Researcher: The binder covers a mostly helical surface of the Chlamydiaceae nucleoid-associated protein CT_335, with charged side chains near the N-terminus, a hydrophobic patch and the C-terminal tail.

The target sequence is MGSGYAKKKKEAKLMERQFMEMEASLEQKRFSGEAGNGLVSVTINGKCDLVDVRIKPDCLDPEDPEVVADLFRAAFKAAKAALDSEMSAMQMGMPF

The starting antibody Fv is VH: QVQLVQSGGGVVQPGRSLKLSCLASGYTFTFGIMNWVKQRPGRGLEWIGRILIYNGKTHYNQDFKDRFTISRDKSKNTLYLQMNSLRPEDTAVYYCARIGPSGRIDWGQGTLVTVSS VL: DIQMTQSPSTLSASVGDRVTITCKASENVKSYLSWYQQKPGKAPKLLIYGASLLETGVPSRFSGSGSGTDFTLTISSLQPDDFATYYCGQINSKLGTFGQGTKVEVK

The two are predicted to dock like this:
Amino acid sequence: MGSGYAKKKKEAKLMERQFMEMEASLEQKRFSGEAGNGLVSVTINGKCDLVDVRIKPDCLDPEDPEVVADLFRAAFKAAKAALDSEMSAMQMGMPF
Amino acid sequence: QVQLVQSGGGVVQPGRSLKLSCLASGYTFTFGIMNWVKQRPGRGLEWIGRILIYNGKTHYNQDFKDRFTISRDKSKNTLYLQMNSLRPEDTAVYYCARIGPSGRIDWGQGTLVTVSS
Amino acid sequence: DIQMTQSPSTLSASVGDRVTITCKASENVKSYLSWYQQKPGKAPKLLIYGASLLETGVPSRFSGSGSGTDFTLTISSLQPDDFATYYCGQINSKLGTFGQGTKVEVK
């Protein structure tokens, strides 16, 4: 019976609880990306669900709809990069 | 509660392929590490490889890396084992296993794969 | 590669005996060592994780000790339900490895 058993057990339980709480909070996290100097803005949550899209009228051209589609793809890529950066940092900081 | 429910096993001829599934319930998204483990009848446990759920990075036991591929679908909370060019010695029970941050391991119930002519 | 070597491979014991199983790792695994119990036709069952931490629902007659490379599983008073095969294992970093198993059987 080690002198540190109760401390080890408490630390293990705390670690599992903190991980579960962090996972539960992912839906509330927000990651945004922009394209065209703010013409299109995309926001996703920590589960990569689309939360919001903002499109300024200045990029809407009925004769060239690919402009806004390209800006959306770029904005989403930027939001995804921000998400990936934060999640990778979180995973590297874990004891496991 | 995390539960791992396995499926996709069966009887298959040598040289064929089979894809095993492991559904993690109790979450929709994890940072955890998932593993596949092989156990031949009457033999010990043999680690196949692992995948980091968030980024999909894999590591394999050298004995399996050429024929077996681990993947996951985060949107379905499902881990996969693709087994190609199956041989009679691949006849075994295959387990998925999740490793938690404290070092606890949760096991699936196992999936039997039988490779015979 | 990290190799896990268990001793003994087979152990004959009677109910009430103190049983000791050892596991040696070829490299330092700190305390990331688990012990499993397996009965025929069943998945492995976690007994001990973190070298010494008892899993919920596991009887207190089971205990684990050690760190680094040398680890021990002890059953203080063997019960009929404890006749099974026991494995040590570690899964960290890039590799998972298991010991070859110790079968505890009726004398």

Modeller: All structures and binding effects here are computed, not measured. Numbering runs sequentially along each chain. Binder residues carry VH or VL, and the rest are the target's.

Researcher: VL L53, in CDR-L2, rests against Y5, K8 and K9. What does VL L53P do?

Modeller: Computed binding goes down, and no reliable complex emerges. Proline probably covers less of the tyrosine ring and lysine stems than leucine, and may distort the loop.

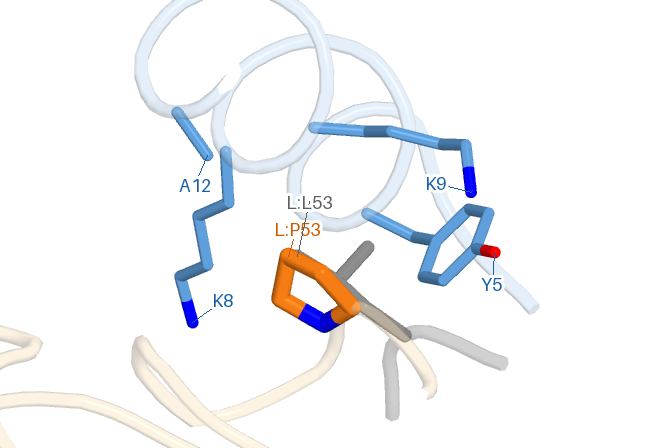
VL L53P near Y5, K8, K9 and A12, with the old side chain gray, the new one orange and target residues blue. Dashes in these pictures mark polar contacts in a single prediction; only those that persist from model to model count as bonds in the text.

Researcher: VL Y32, in CDR-L1, only grazes P95. How about VL Y32I?

Modeller: Computed binding holds steady. Isoleucine grazes P95 too, so the ring seems to add little here.

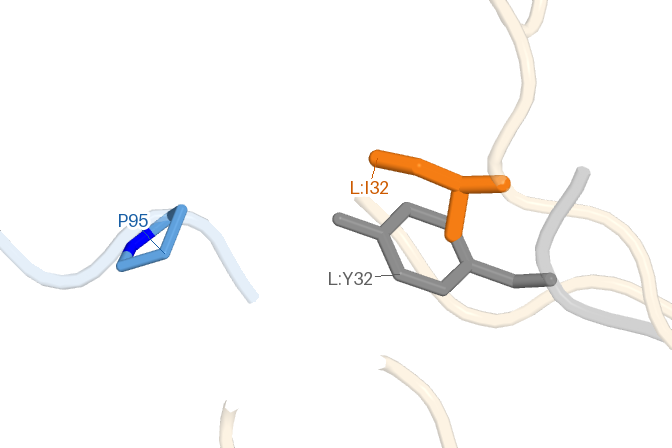
VL Y32I beside target P95.

Researcher: Consider VH T28D, VH G32K and VL I91L. The first two old residues brush K47 and F19, respectively, and the third has no stable contact.

Modeller: Computed binding drops, leaving the pose uncertain. Two new charges in CDR-H1 may suit the nearby hydrophobic patch poorly, but no single mutation can be blamed.

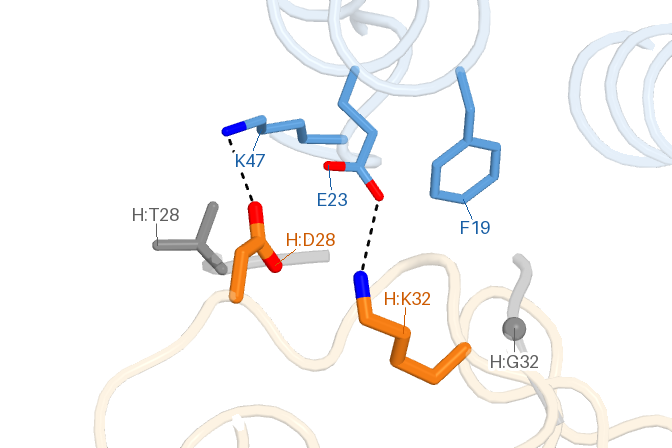
VH G32K and VH T28D with F19, E23 and K47.

Researcher: What about VH T30R, VH F31D and VH Y54R? VH T30 skims E23. VH F31 lies against F19, M22, M87, M90 and M94, its backbone hydrogen-bonding to E23. VH Y54 contacts M87 and hydrogen-bonds to D84.

Modeller: Down goes computed binding, with no trustworthy placement. Replacing two aromatics with charges probably strips hydrophobic contact, and aspartate would be costly to bury among methionines.

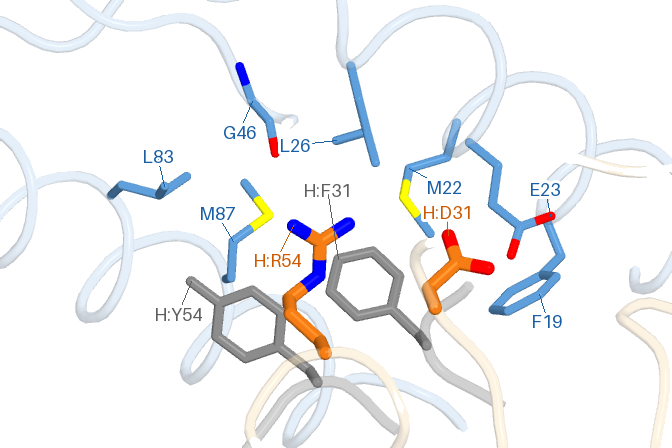
VH F31D and VH Y54R, laid onto the template's pose, with F19, M22, E23 and M87.

Researcher: VH G32 just reaches F19, and VL S31 just reaches K8. What happens with VH G32D and VL S31D?

Modeller: Computed binding goes up, and this variant becomes the template. VL D31 forms a salt bridge with K8, while VH D32 has no lasting contact. The charge pair is the likelier cause, though the mutations come together.

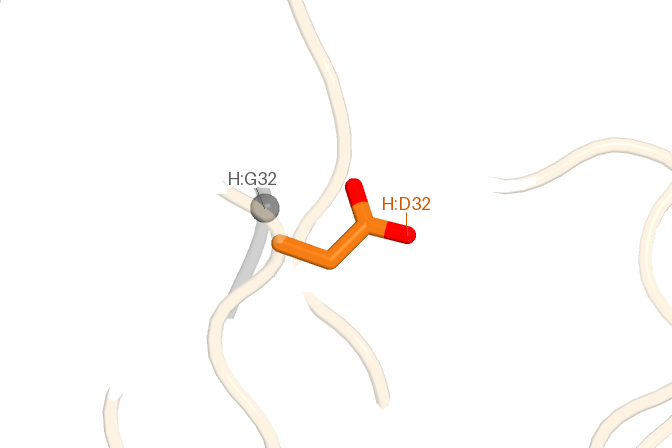
VH G32D, with no target residue close enough to draw.

Researcher: VL Y32 now sits against P95. What does VL Y32I do on this template?

Modeller: Computed binding is essentially unchanged, so the template stays. Isoleucine lets go of P95, while VH P101 gains contact with M15 and F96, perhaps compensating.

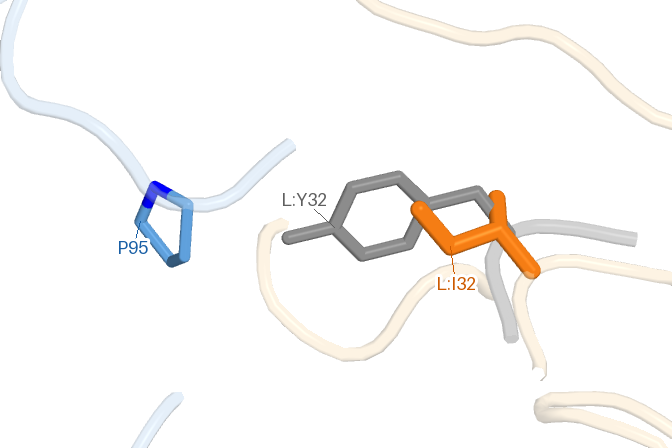
VL Y32I near target P95.

Researcher: Take VH Y27M, VH S102K and VL Y32A. VH Y27 lightly meets E23, VH S102 skims A12, M15 and E16, and VL Y32 leans on P95.

Modeller: Computed binding falls steeply, and the complex cannot be placed reliably. Lysine could pair with E16 but may be too long for serine's spot in CDR-H3. Alanine also removes surface facing the tail.

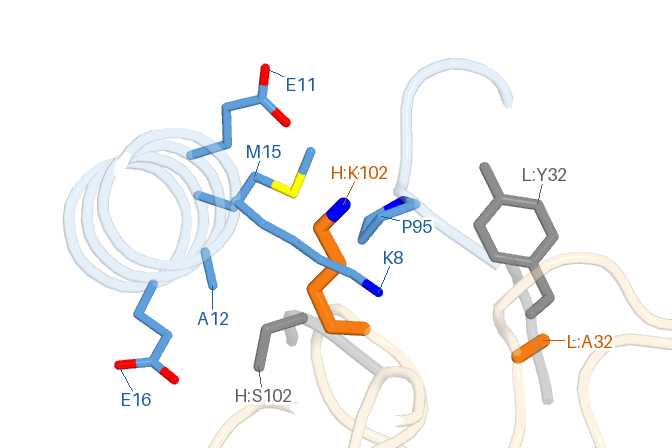
VH S102K and VL Y32A with A12, M15, E16 and P95.

Researcher: And VH F29S, VH T30F, VH I99N and VL S52D? VH F29 contacts M20 and E23, and VH I99 contacts F96. VH T30 hydrogen-bonds to E23, and VL S52 to K8.

Modeller: Computed binding goes down, without a dependable pose. Two hydrophobic contact residues turn polar and two hydrogen-bonding hydroxyls disappear, so several causes are plausible.

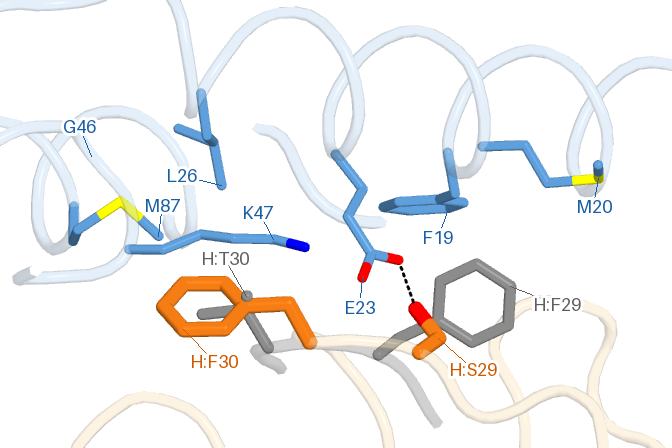
VH T30F and VH F29S with F19, M20, E23 and L26.

Researcher: Suppose we combine VH Y27L, VH D32A, VH I53T and VL S52M. VH Y27 brushes E23, the next two have no regular partner, and VL S52 hydrogen-bonds to K8.

Modeller: Computed binding rises, and all four enter the template. VL M52 lies against Y5 and K8, though the VL G50 backbone loses its bond to K8. The VH A32 backbone hydrogen-bonds to Q91, VH T53 grazes Q91, and VH L27 makes no stable contact. VH T28 gains a bond to E23. Methionine's nonpolar surface and a reseated CDR-H1 may both help.

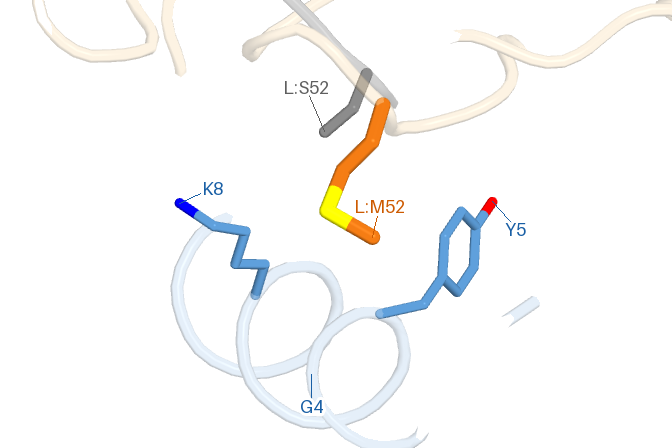
VL S52M with G4, Y5 and K8.

Researcher: VL Y32 now rests on F96. How does VL Y32I fare here?

Modeller: Computed binding goes down sharply. Isoleucine still meets F96, but VL I91 loses it, and VH R50 loses its hydrogen bond to the F96 backbone. The tail may be held less well in this setting.

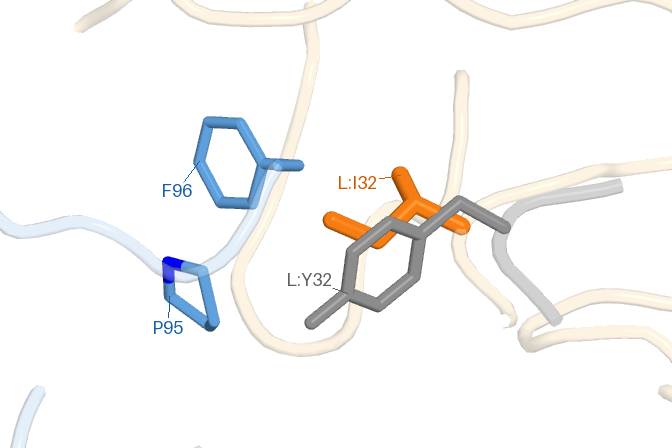
VL Y32I with target P95 and F96.

Researcher: What if VL Y32I, at that same F96 contact, comes with VH R104T and VL G96L? VH R104 barely reaches E16, and VL G96 has no steady partner.

Modeller: Computed binding goes up, giving a new template with all three. VL I32 meets F96, and neither other new residue holds the target. VL K94 gains a hydrogen bond to the M94 backbone, while the VH R50 bond to F96 and the VL L54 backbone bond to K9 vanish. The companions apparently offset VL Y32I, but the contacts don't show how.

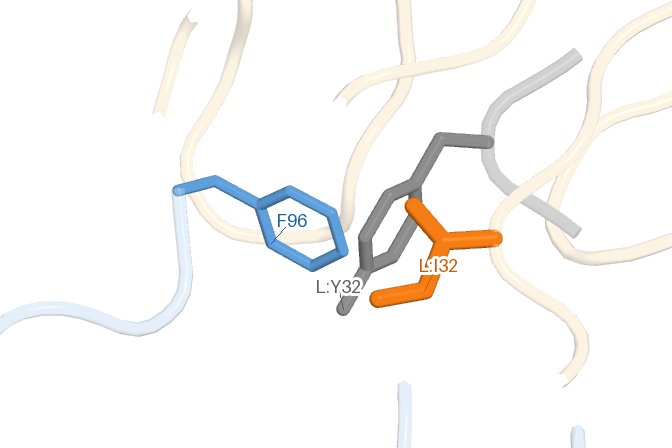
VL Y32I beside target F96.

Researcher: VH I33 sits on F96, and VL M52 on Y5 and K8. What comes of VH I33L with VL M52Q?

Modeller: A large drop in computed binding. Both keep their partners, and VL L54 regains K9, but hydrogen bonds from VH T28 to E23, VH A32 to Q91 and VL K94 to M94 disappear. Leucine's different branching may shift CDR-H1, or polar glutamine may suit Y5 less well.

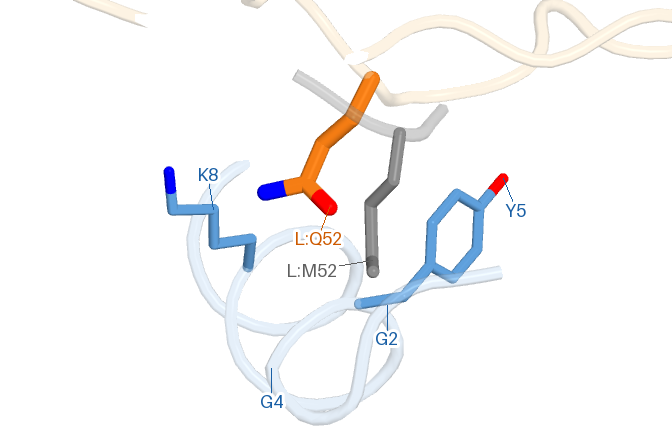
VL M52Q with G2, G4, Y5 and K8.

Researcher: In CDR-H2, VH L52 skims Q91 and M92, and VH T53 skims Q91. How about VH L52Y and VH T53G?

Modeller: Computed binding declines. Yet tyrosine contacts Q91 and F96 and hydrogen-bonds to the F96 backbone, while glycine still grazes Q91. The VL K94 bond to M94 goes and the VL L54 bond to K9 returns. These contacts don't explain the decline, though glycine may loosen the loop.

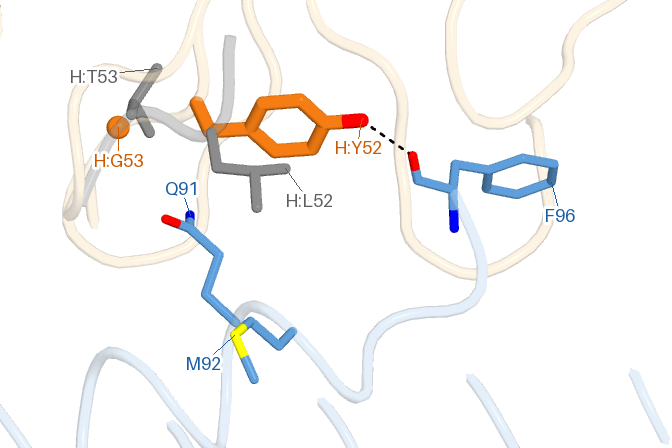
VH L52Y and VH T53G with Q91, M92 and F96.

Researcher: VL L95, in CDR-L3, has no stable target contact. What does VL L95P do?

Modeller: It sends computed binding up and joins the template. Proline has no steady contact either, but VH R50 regains the F96 backbone as VL K94 releases M94. Proline may stiffen the loop in a shape that suits the tail.

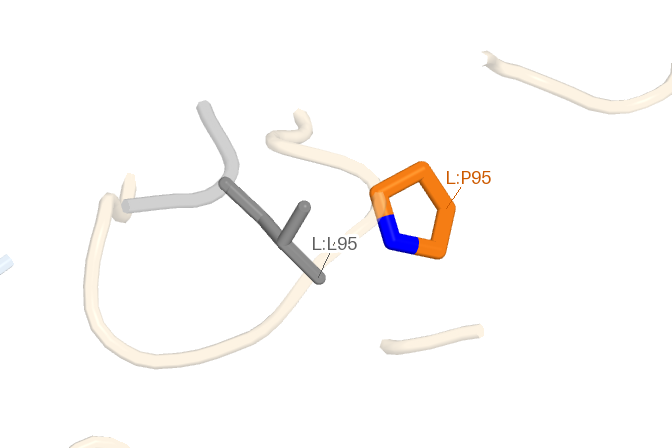
VL L95P, with the old binder laid onto the new pose and no target residue close enough to draw.

Researcher: VH T30 brushes Q91, and VL M52 covers Y5 and K8. What about VH T30I with VL M52D?

Modeller: Computed binding plunges. Aspartate forms a salt bridge with K8 but gives up Y5, and the VL G50 and VL L54 backbones gain bonds to K8 and K9. Isoleucine grazes L26 and Q91, while VH T28 loses F19. The polar gains may not repay the lost packing, though either mutation could be responsible.

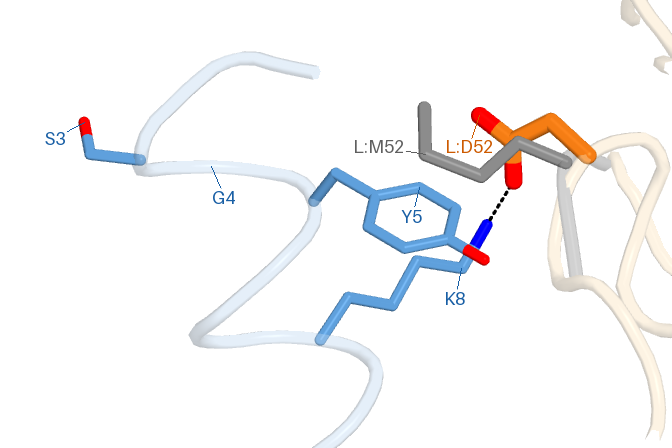
VL M52D with S3, G4, Y5 and K8.

Researcher: Consider VH T30H, VH P101F and VH S102N. VH T30 skims Q91, and VH P101 lies against E16 and F19. VH S102 contacts A12 and hydrogen-bonds to E16 through backbone and side chain.

Modeller: Computed binding goes down heavily. Histidine has no lasting contact, phenylalanine meets F19 and M94, and asparagine keeps only A12. VH F31 and VH I33 gain M94, but VH F31 loses L26 and Q91, and VL Y49 loses K9. Bulkier CDR-H3 residues probably disrupt the grip on E16.

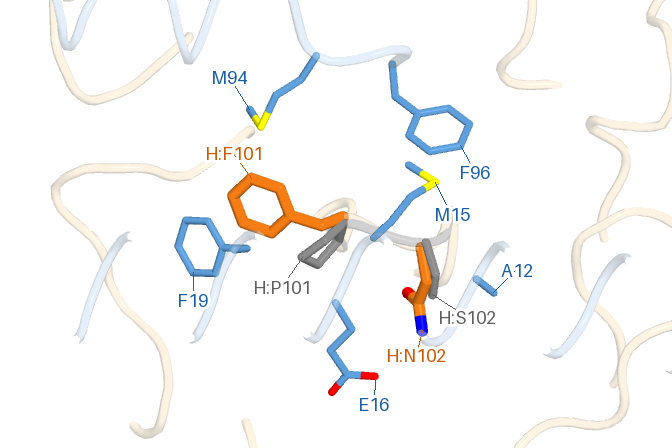
VH P101F and VH S102N with A12, E16, F19 and M94.

Researcher: Which design is best overall?

Modeller: The template that includes VL L95P. Its interface is confidently modelled, and its computed binding is far above the start's. It carries VH Y27L, G32A, I53T and R104T, and VL S31D, Y32I, S52M, L95P and G96L.

Its sequence is VH: QVQLVQSGGGVVQPGRSLKLSCLASGLTFTFAIMNWVKQRPGRGLEWIGRILTYNGKTHYNQDFKDRFTISRDKSKNTLYLQMNSLRPEDTAVYYCARIGPSGTIDWGQGTLVTVSS VL: DIQMTQSPSTLSASVGDRVTITCKASENVKDILSWYQQKPGKAPKLLIYGAMLLETGVPSRFSGSGSGTDFTLTISSLQPDDFATYYCGQINSKPLTFGQGTKVEVK

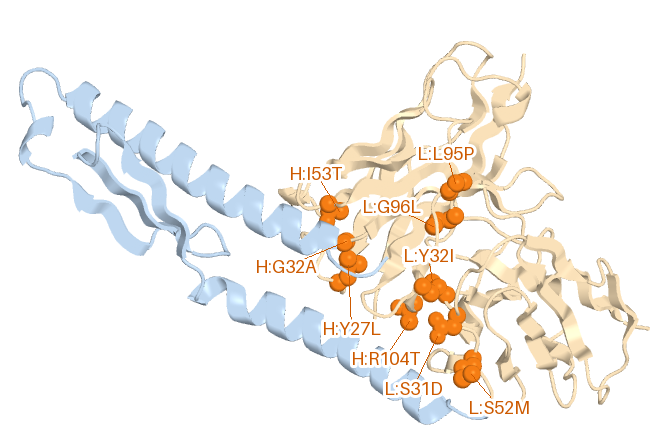
The final complex, with the target pale blue, the binder pale orange and side chains that differ from the start as orange spheres.

Researcher: What does this target want from a binder?

Modeller: The predictions favor aromatics at VH F31, against F19, M22, L26, M87 and M90, and at VH Y54, whose hydroxyl can bond to D84. Small VH P101 and VH S102 fit around E16, VH T28 bonds to E23, and nearby backbone groups hold Q91. Near the N-terminus, they favor acidic VL D31 opposite K8, with nonpolar VL M52 and VL L53 over Y5. F96 takes isoleucines at VH 33, VH 99, VL 32 and VL 91, with VH R50 on its backbone and VL P95 apparently helping indirectly.

They disfavor proline at VL 53 and, on evidence from combined mutations, charges replacing those aromatics, bulk at VH 101 and 102, and polar replacements for VL M52. VL Y32I depends on its companions and is no gain alone.